# Tuning a minibinder against a LysR family substrate-binding protein

The starting design is a 65-residue minibinder with two helices. It sits against a LysR family transcriptional regulator substrate-binding protein from Propionibacteriaceae. All structures and binding changes here are computed, not measured.

Target sequence: MTTPRDPGPAALRVGNVAGVTVTKWRRIWEERFPRTPLSVVEVAEADQRRALLGDTVDMCFVRQPIDGEGLHVIPLYDELPVVWMSKDHELSLLDEVTATDLVDVRVIADAEPASVELATYSAAVLHVPMSIARSHSRRDLVYRPLVDAPSTTVALAWRTDSGNEWIDEFIGIVRGRTPNSSRSAKERGDEQKPAEKVAQPRKSGVAGRAGRPTGRGGRPRRR

Starting binder: MRRKMTEAVKIVMISPTLDFAERKMNELIAEYNAAGGGDREEAGRKMEKLARKTVALVEAIRNNQ

Backbone model:
Amino acid sequence: MTTPRDPGPAALRVGNVAGVTVTKWRRIWEERFPRTPLSVVEVAEADQRRALLGDTVDMCFVRQPIDGEGLHVIPLYDELPVVWMSKDHELSLLDEVTATDLVDVRVIADAEPASVELATYSAAVLHVPMSIARSHSRRDLVYRPLVDAPSTTVALAWRTDSGNEWIDEFIGIVRGRTPNSSRSAKERGDEQKPAEKVAQPRKSGVAGRAGRPTGRGGRPRRR
Amino acid sequence: MRRKMTEAVKIVMISPTLDFAERKMNELIAEYNAAGGGDREEAGRKMEKLARKTVALVEAIRNNQ
Repeated sequence: MTTPRDPGPAALRVGNVAGVTVTKWRRIWEERFPRTPLSVVEVAEADQRRALLGDTVDMCFVRQPIDGEGLHVIPLYDELPVVWMSKDHELSLLDEVTATDLVDVRVIADAEPASVELATYSAAVLHVPMSIARSHSRRDLVYRPLVDAPSTTVALAWRTDSGNEWIDEFIGIVRGRTPNSSRSAKERGDEQKPAEKVAQPRKSGVAGRAGRPTGRGGRPRRR
Repeated sequence: MRRKMTEAVKIVMISPTLDFAERKMNELIAEYNAAGGGDREEAGRKMEKLARKTVALVEAIRNNQ
């Protein structure tokens, strides 16, 4: 119990905030480095900087903003905002919600269990990224686009003084580089278009290298 | 884990829902009257959709679904 660090075998420890899907990148890592363990642990958004600075993870998928002092931070993709609420809430009558629709509504900007409970009774609605509403979906809740609010951005972060040599390999996987083509990212140029496009919240999933659901390397343009 | 709604709770939820729907419908009517061409057709589609969704939501509340 007093050991702050388990001497486990993980060569790279990656933290992950809610809503970020890492399944494709984990699979690529396991295929490429089958003898090098990767662990992924959930990190609360409020703890993301503390987890990096406290050396409980080597890297973290974070949701901006984050104080970047002492960290490298690479933006990866934008997330669309939604209002997440009871299916019986009157705002569910709308296909899209605006800030004007929310003027007299209690809005909570997190998805903590207590906040979700308030939403189930229509005591509040939750302003969160769509990824969180979708990954924690419930039959009694629905979400609608909040069309005049800014997107949020998911980034990958690690400490500037880290000596973990596996960090570069994981960055390469997330950006879509392969061993034979790390120097020529084929269709997915290595150009950084973080915040790339909030334009496509479609289920089809676009953007080649971002954690796209279909996970096909063969046609990953930009994700 | 959710308890079922009593009839009194259902009544309390339906009235504000109808008041909200009326306010949104009045906004759409104003848009329809001010618009022409494609914008008018879009406002009309939103009005029809709002009416259908309002009926469906009231029925869902009454059936405690």

On the binder's first helix, Phe20 packs against target Glu90, Leu91 and Leu94, while Lys24 rests on Leu94 and forms a salt bridge with Asp101. On the second, Lys49 and Lys53 pair with target Asp95, Lys53 and Leu57 lie against Leu93, and Leu57 and Ile61 meet Asp88.

Each trial mutates the parent, the best design so far. Residues numbered up to 65 are the binder's, and higher numbers are the target's.

## Trial 1

Does E7R with M13R leave the target more firmly bound than the parent does?

Result: Yes, binding is predicted to be firmer, and both mutations carry forward. In the first helix, Met13 only grazes target Asp88, whereas Arg13 forms a salt bridge with Glu90 and packs against Ser122. Position 7 makes no steady contact either way. Lys10 gains a salt bridge to Asp88, and Lys49 loses its packing on Asp95. Added positive charge plausibly suits this acidic surface, though neither mutation is tested alone.

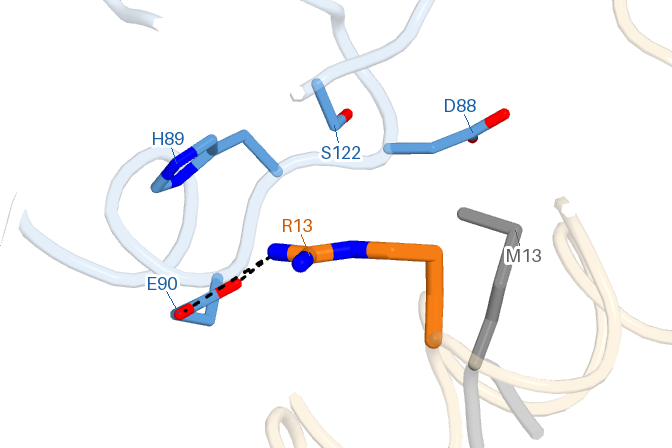
M13R near target Asp88, His89, Glu90 and Ser122, with the old side chain gray, the new one orange and target residues blue. Only one of the repeated predictions is pictured each time, with dashes for its possible hydrogen bonds; the text counts only contacts that most of the models share.

## Trial 2

Would passing over K53E mean missing a better binder?

Result: No, predicted binding falls sharply. Lys53 packs on target Leu93, hydrogen-bonds to its backbone and pairs with Asp95. With glutamate, the binder has no reliable placement. Repulsion from Asp95 and the lost hydrogen bond probably outweigh any relief near the target's positive Arg144.

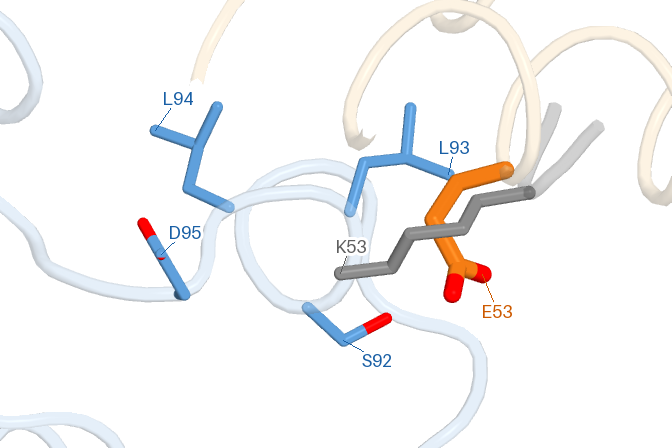
K53E beside target Ser92, Leu93, Leu94 and Asp95.

## Trial 3

Is the variant with K24S and L57K predicted to be the better binder?

Result: No, it is predicted to be far worse, and its position is uncertain. Serine is too short to replace Lys24's contacts with target Leu94 and Asp101. Lys57 brings charge where leucine covers Leu93 and Asp88. Either mutation could be responsible.

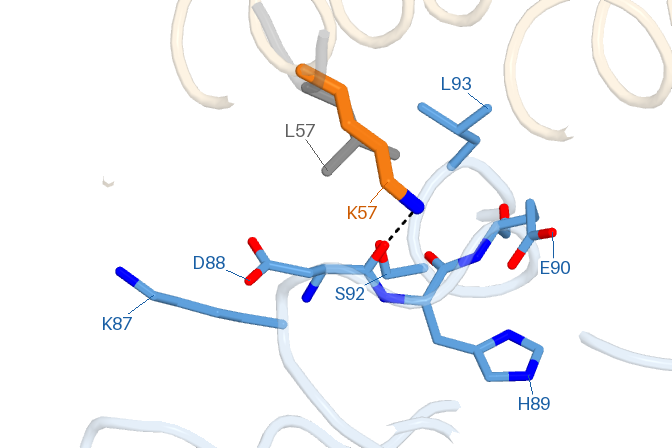
L57K near target Lys87, Asp88, His89, Glu90, Ser92 and Leu93.

## Trial 4

Does K24Q give a firmer hold on the target?

Result: No, the predicted hold is much weaker, with no dependable pose. Glutamine is polar but neutral, so it cannot reproduce lysine's salt bridge to target Asp101, which may explain the decline.

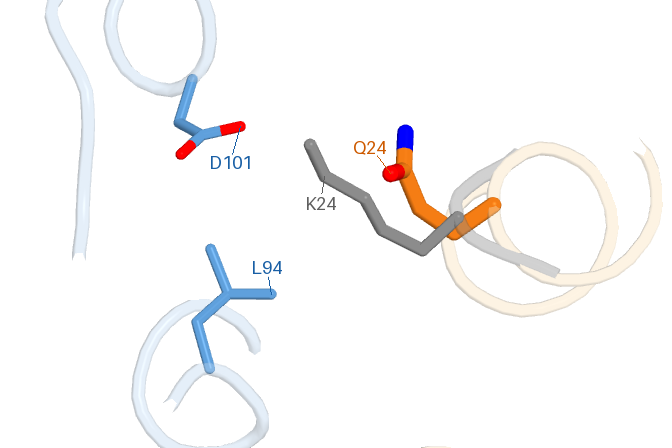
K24Q, laid onto the parent's pose, with target Leu94 and Asp101.

## Trial 5

Would dropping N64E with Q65H forfeit a better binder?

Result: No, predicted binding is about the same, so the parent stays. Neither original residue in this terminal loop steadily touches the target, nor does His65. Glu64 comes near the like-charged Asp88 at no apparent cost, perhaps because the tail can move.

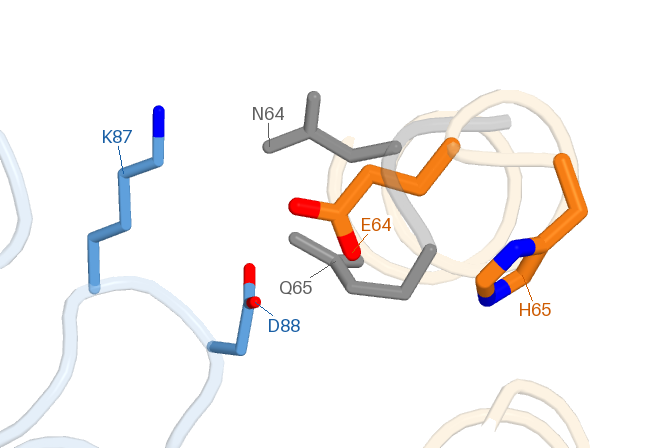
N64E and Q65H near target Lys87 and Asp88.

## Trial 6

Is K24Y predicted to bind better than the parent?

Result: No, it is predicted to bind far worse, and the binder cannot be placed with confidence. A ring could in principle cover target Leu94, but tyrosine, like glutamine, offers Asp101 no positive charge.

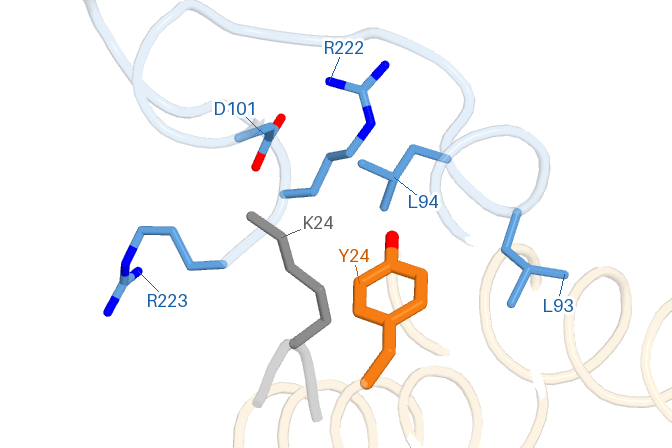
K24Y with target Leu93, Leu94, Asp101, Arg222 and Arg223.

## Trial 7

Does I61A leave the target more tightly bound?

Result: No, predicted binding is much looser, and the pose becomes uncertain. Ile61 packs against target Asp88 near the end of the second helix. Alanine probably lacks the bulk to keep that contact or support the helix's position.

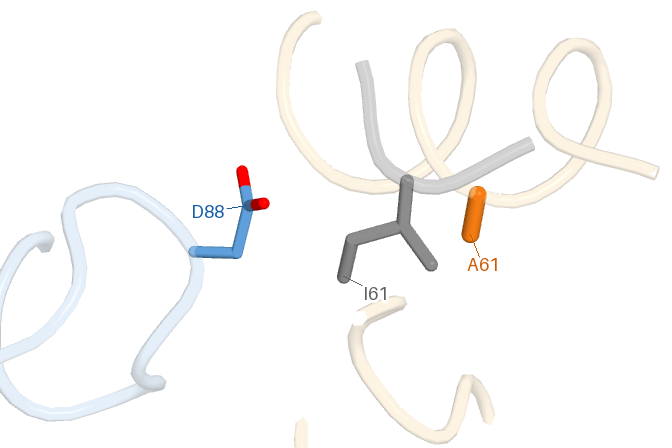
I61A beside target Asp88.

## Trial 8

Would setting aside V9E with K24R mean losing a better binder?

Result: No, predicted binding drops steeply, with no trustworthy pose. Val9, in the first helix, only brushes target Tyr121, and glutamate adds negative charge near an acidic site. Arg24 keeps its charge, but its larger tip may fit poorly by Leu94 and Asp101. The two effects cannot be separated.

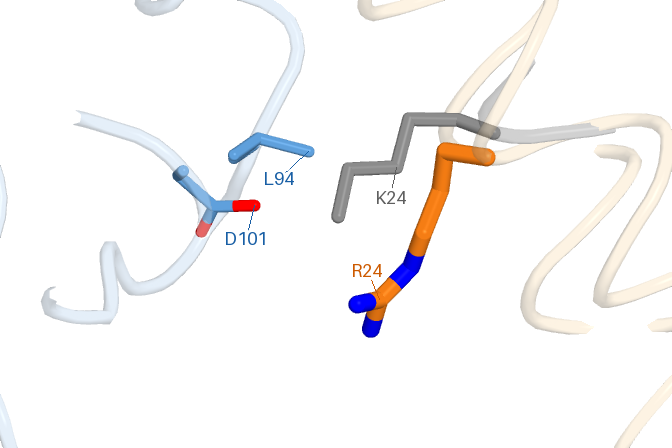
K24R, laid onto the parent's pose, with target Leu94 and Asp101.

## Trial 9

Is P16I predicted to be the better binder?

Result: Yes, it is predicted better and becomes the parent. Pro16 makes no steady contact, and Ile16 only lightly touches target Glu90. Thr17 gains packing on Leu93, while Phe20 loses it and Leu57 leaves Asp88. Lys53 is no longer close to the like-charged Arg144. These small exchanges do not clearly explain the gain, but removing proline may steady the first helix.

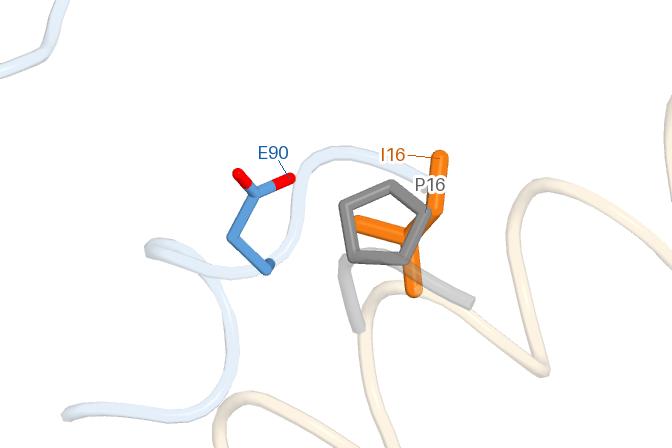
P16I beside target Glu90.

## Trial 10

Does A21E with K49N strengthen the hold on the target?

Result: No, the predicted hold weakens greatly, and no reliable placement emerges. Ala21 just grazes target Leu93, so glutamate puts a larger, charged group beside that nonpolar residue. Asn49 cannot keep lysine's salt bridge to Asp95. Either change, or both, may be costly.

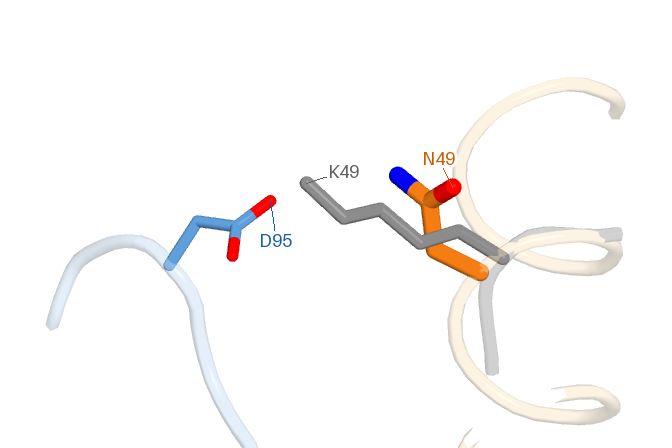
K49N, laid onto the parent's pose, with target Asp95.

## Trial 11

Would passing over L50F mean missing a better binder?

Result: Yes, predicted binding improves, and the mutation is kept. On the second helix, Leu50 scarcely reaches target Leu93, but Phe50 packs against it, probably helped by its broad nonpolar ring. The pose shifts: Arg2 gains packing and a salt bridge with Asp88, Arg3 hydrogen-bonds to Thr120, and Thr17 leaves Glu90 and Leu93.

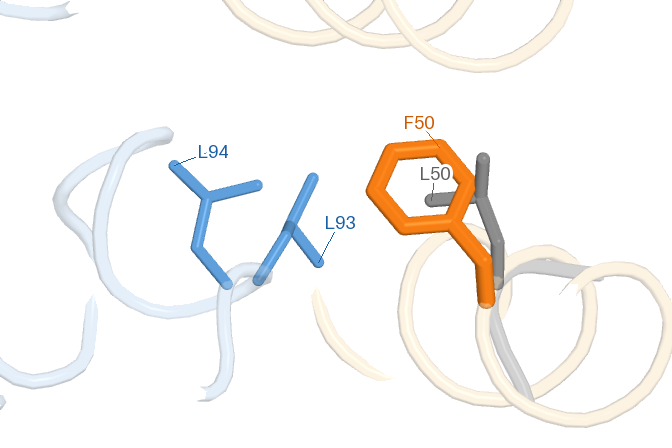
L50F with target Leu93 and Leu94, the old binder laid onto the new pose.

## Trial 12

Is A43V predicted to outperform the parent?

Result: No, it is predicted comparable and is not kept. The pose shifts, but neither side chain at this second-helix position steadily contacts the target, so the added bulk seems to go unused.

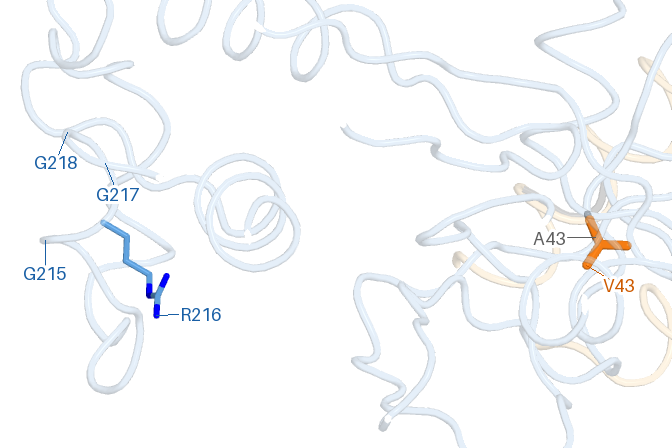
A43V with target Gly215, Arg216, Gly217 and Gly218.

## Trial 13

Does N33D leave the target more firmly bound?

Result: No, it is predicted to be held about as firmly, and the parent stays. Despite a shift in pose, this first-helix position has no lasting target contact before or after, which probably explains why the charge is tolerated.

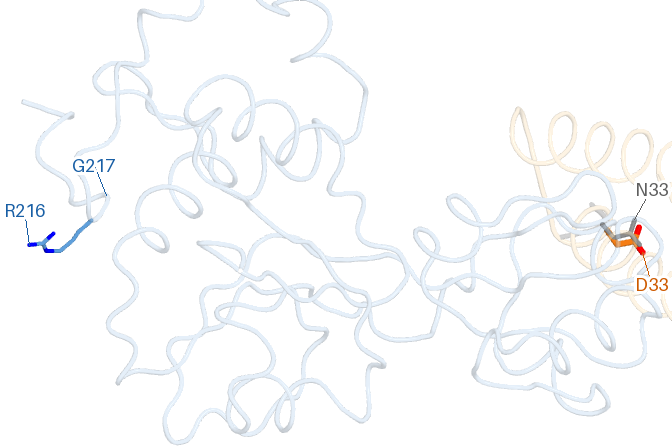
N33D with target Arg216 and Gly217.

## Trial 14

Would dropping V12E with N33D forfeit a better binder?

Result: No, predicted binding is about level, and neither mutation is kept. Both first-helix positions remain without steady contacts. The pose moves and Arg3 loses its hydrogen bond to target Thr120, suggesting that this bond is dispensable.

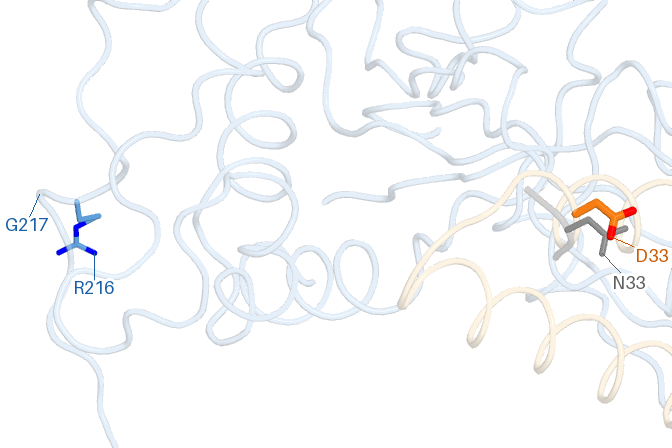
N33D in the double variant, with target Arg216 and Gly217.

## Trial 15

Is F50Y predicted to be the better binder?

Result: No, it is predicted far worse. Phe50 packs on target Leu93, whereas Tyr50 only skims Leu93 and Leu94. The pose shifts, costing Arg2 its packing on Asp88 and Arg3 its bond to Thr120. The added hydroxyl is probably unwelcome beside these leucines.

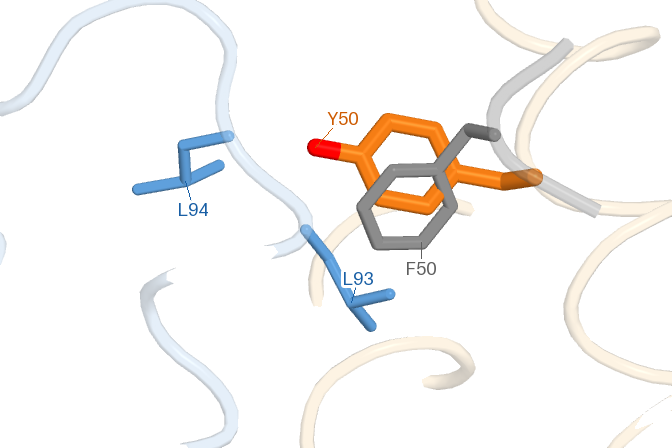
F50Y beside target Leu93 and Leu94.

## What the target wants

The best design carries E7R, M13R, P16I and L50F. It is predicted to bind far better than the start, with a confidently modelled interface.

Final binder: MRRKMTRAVKIVRISITLDFAERKMNELIAEYNAAGGGDREEAGRKMEKFARKTVALVEAIRNNQ

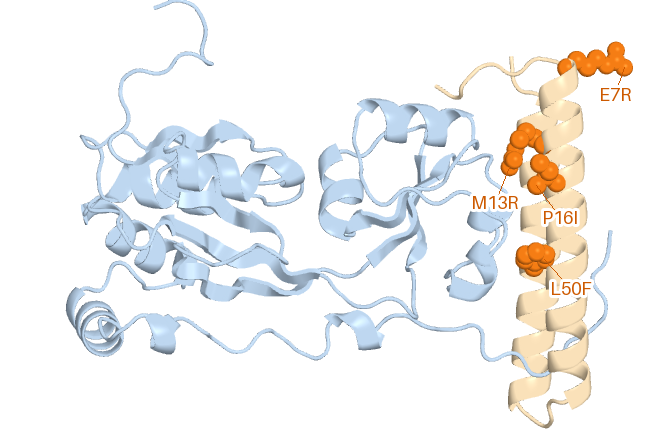
The final complex, with the target pale blue, the binder pale orange and the side chains that differ from the start as orange spheres.

The predictions favor a nonpolar center edged with positive charge. Binder Phe20, Phe50 and Leu57 cover the target's leucine patch around Leu93, Ile61 meets Asp88, and Ile16 rests on Glu90 in the final pose. Around them, Lys24 pairs with Asp101, Lys49 and Lys53 with Asp95, Arg13 with Glu90, and Arg2 with Asp88.

Single mutations give the firmest guidance: keep lysine at 24 and 53 and a bulky side chain at 61, and prefer isoleucine to proline at 16. At 50, phenylalanine is favored over both leucine and tyrosine. The predictions argue against neutral replacements at 24, an acid at 53 and a hydroxyl on the ring at 50. The mutations tried at 12, 33, 43, 64 and 65, which make no steady bonds or packing with the target, change little.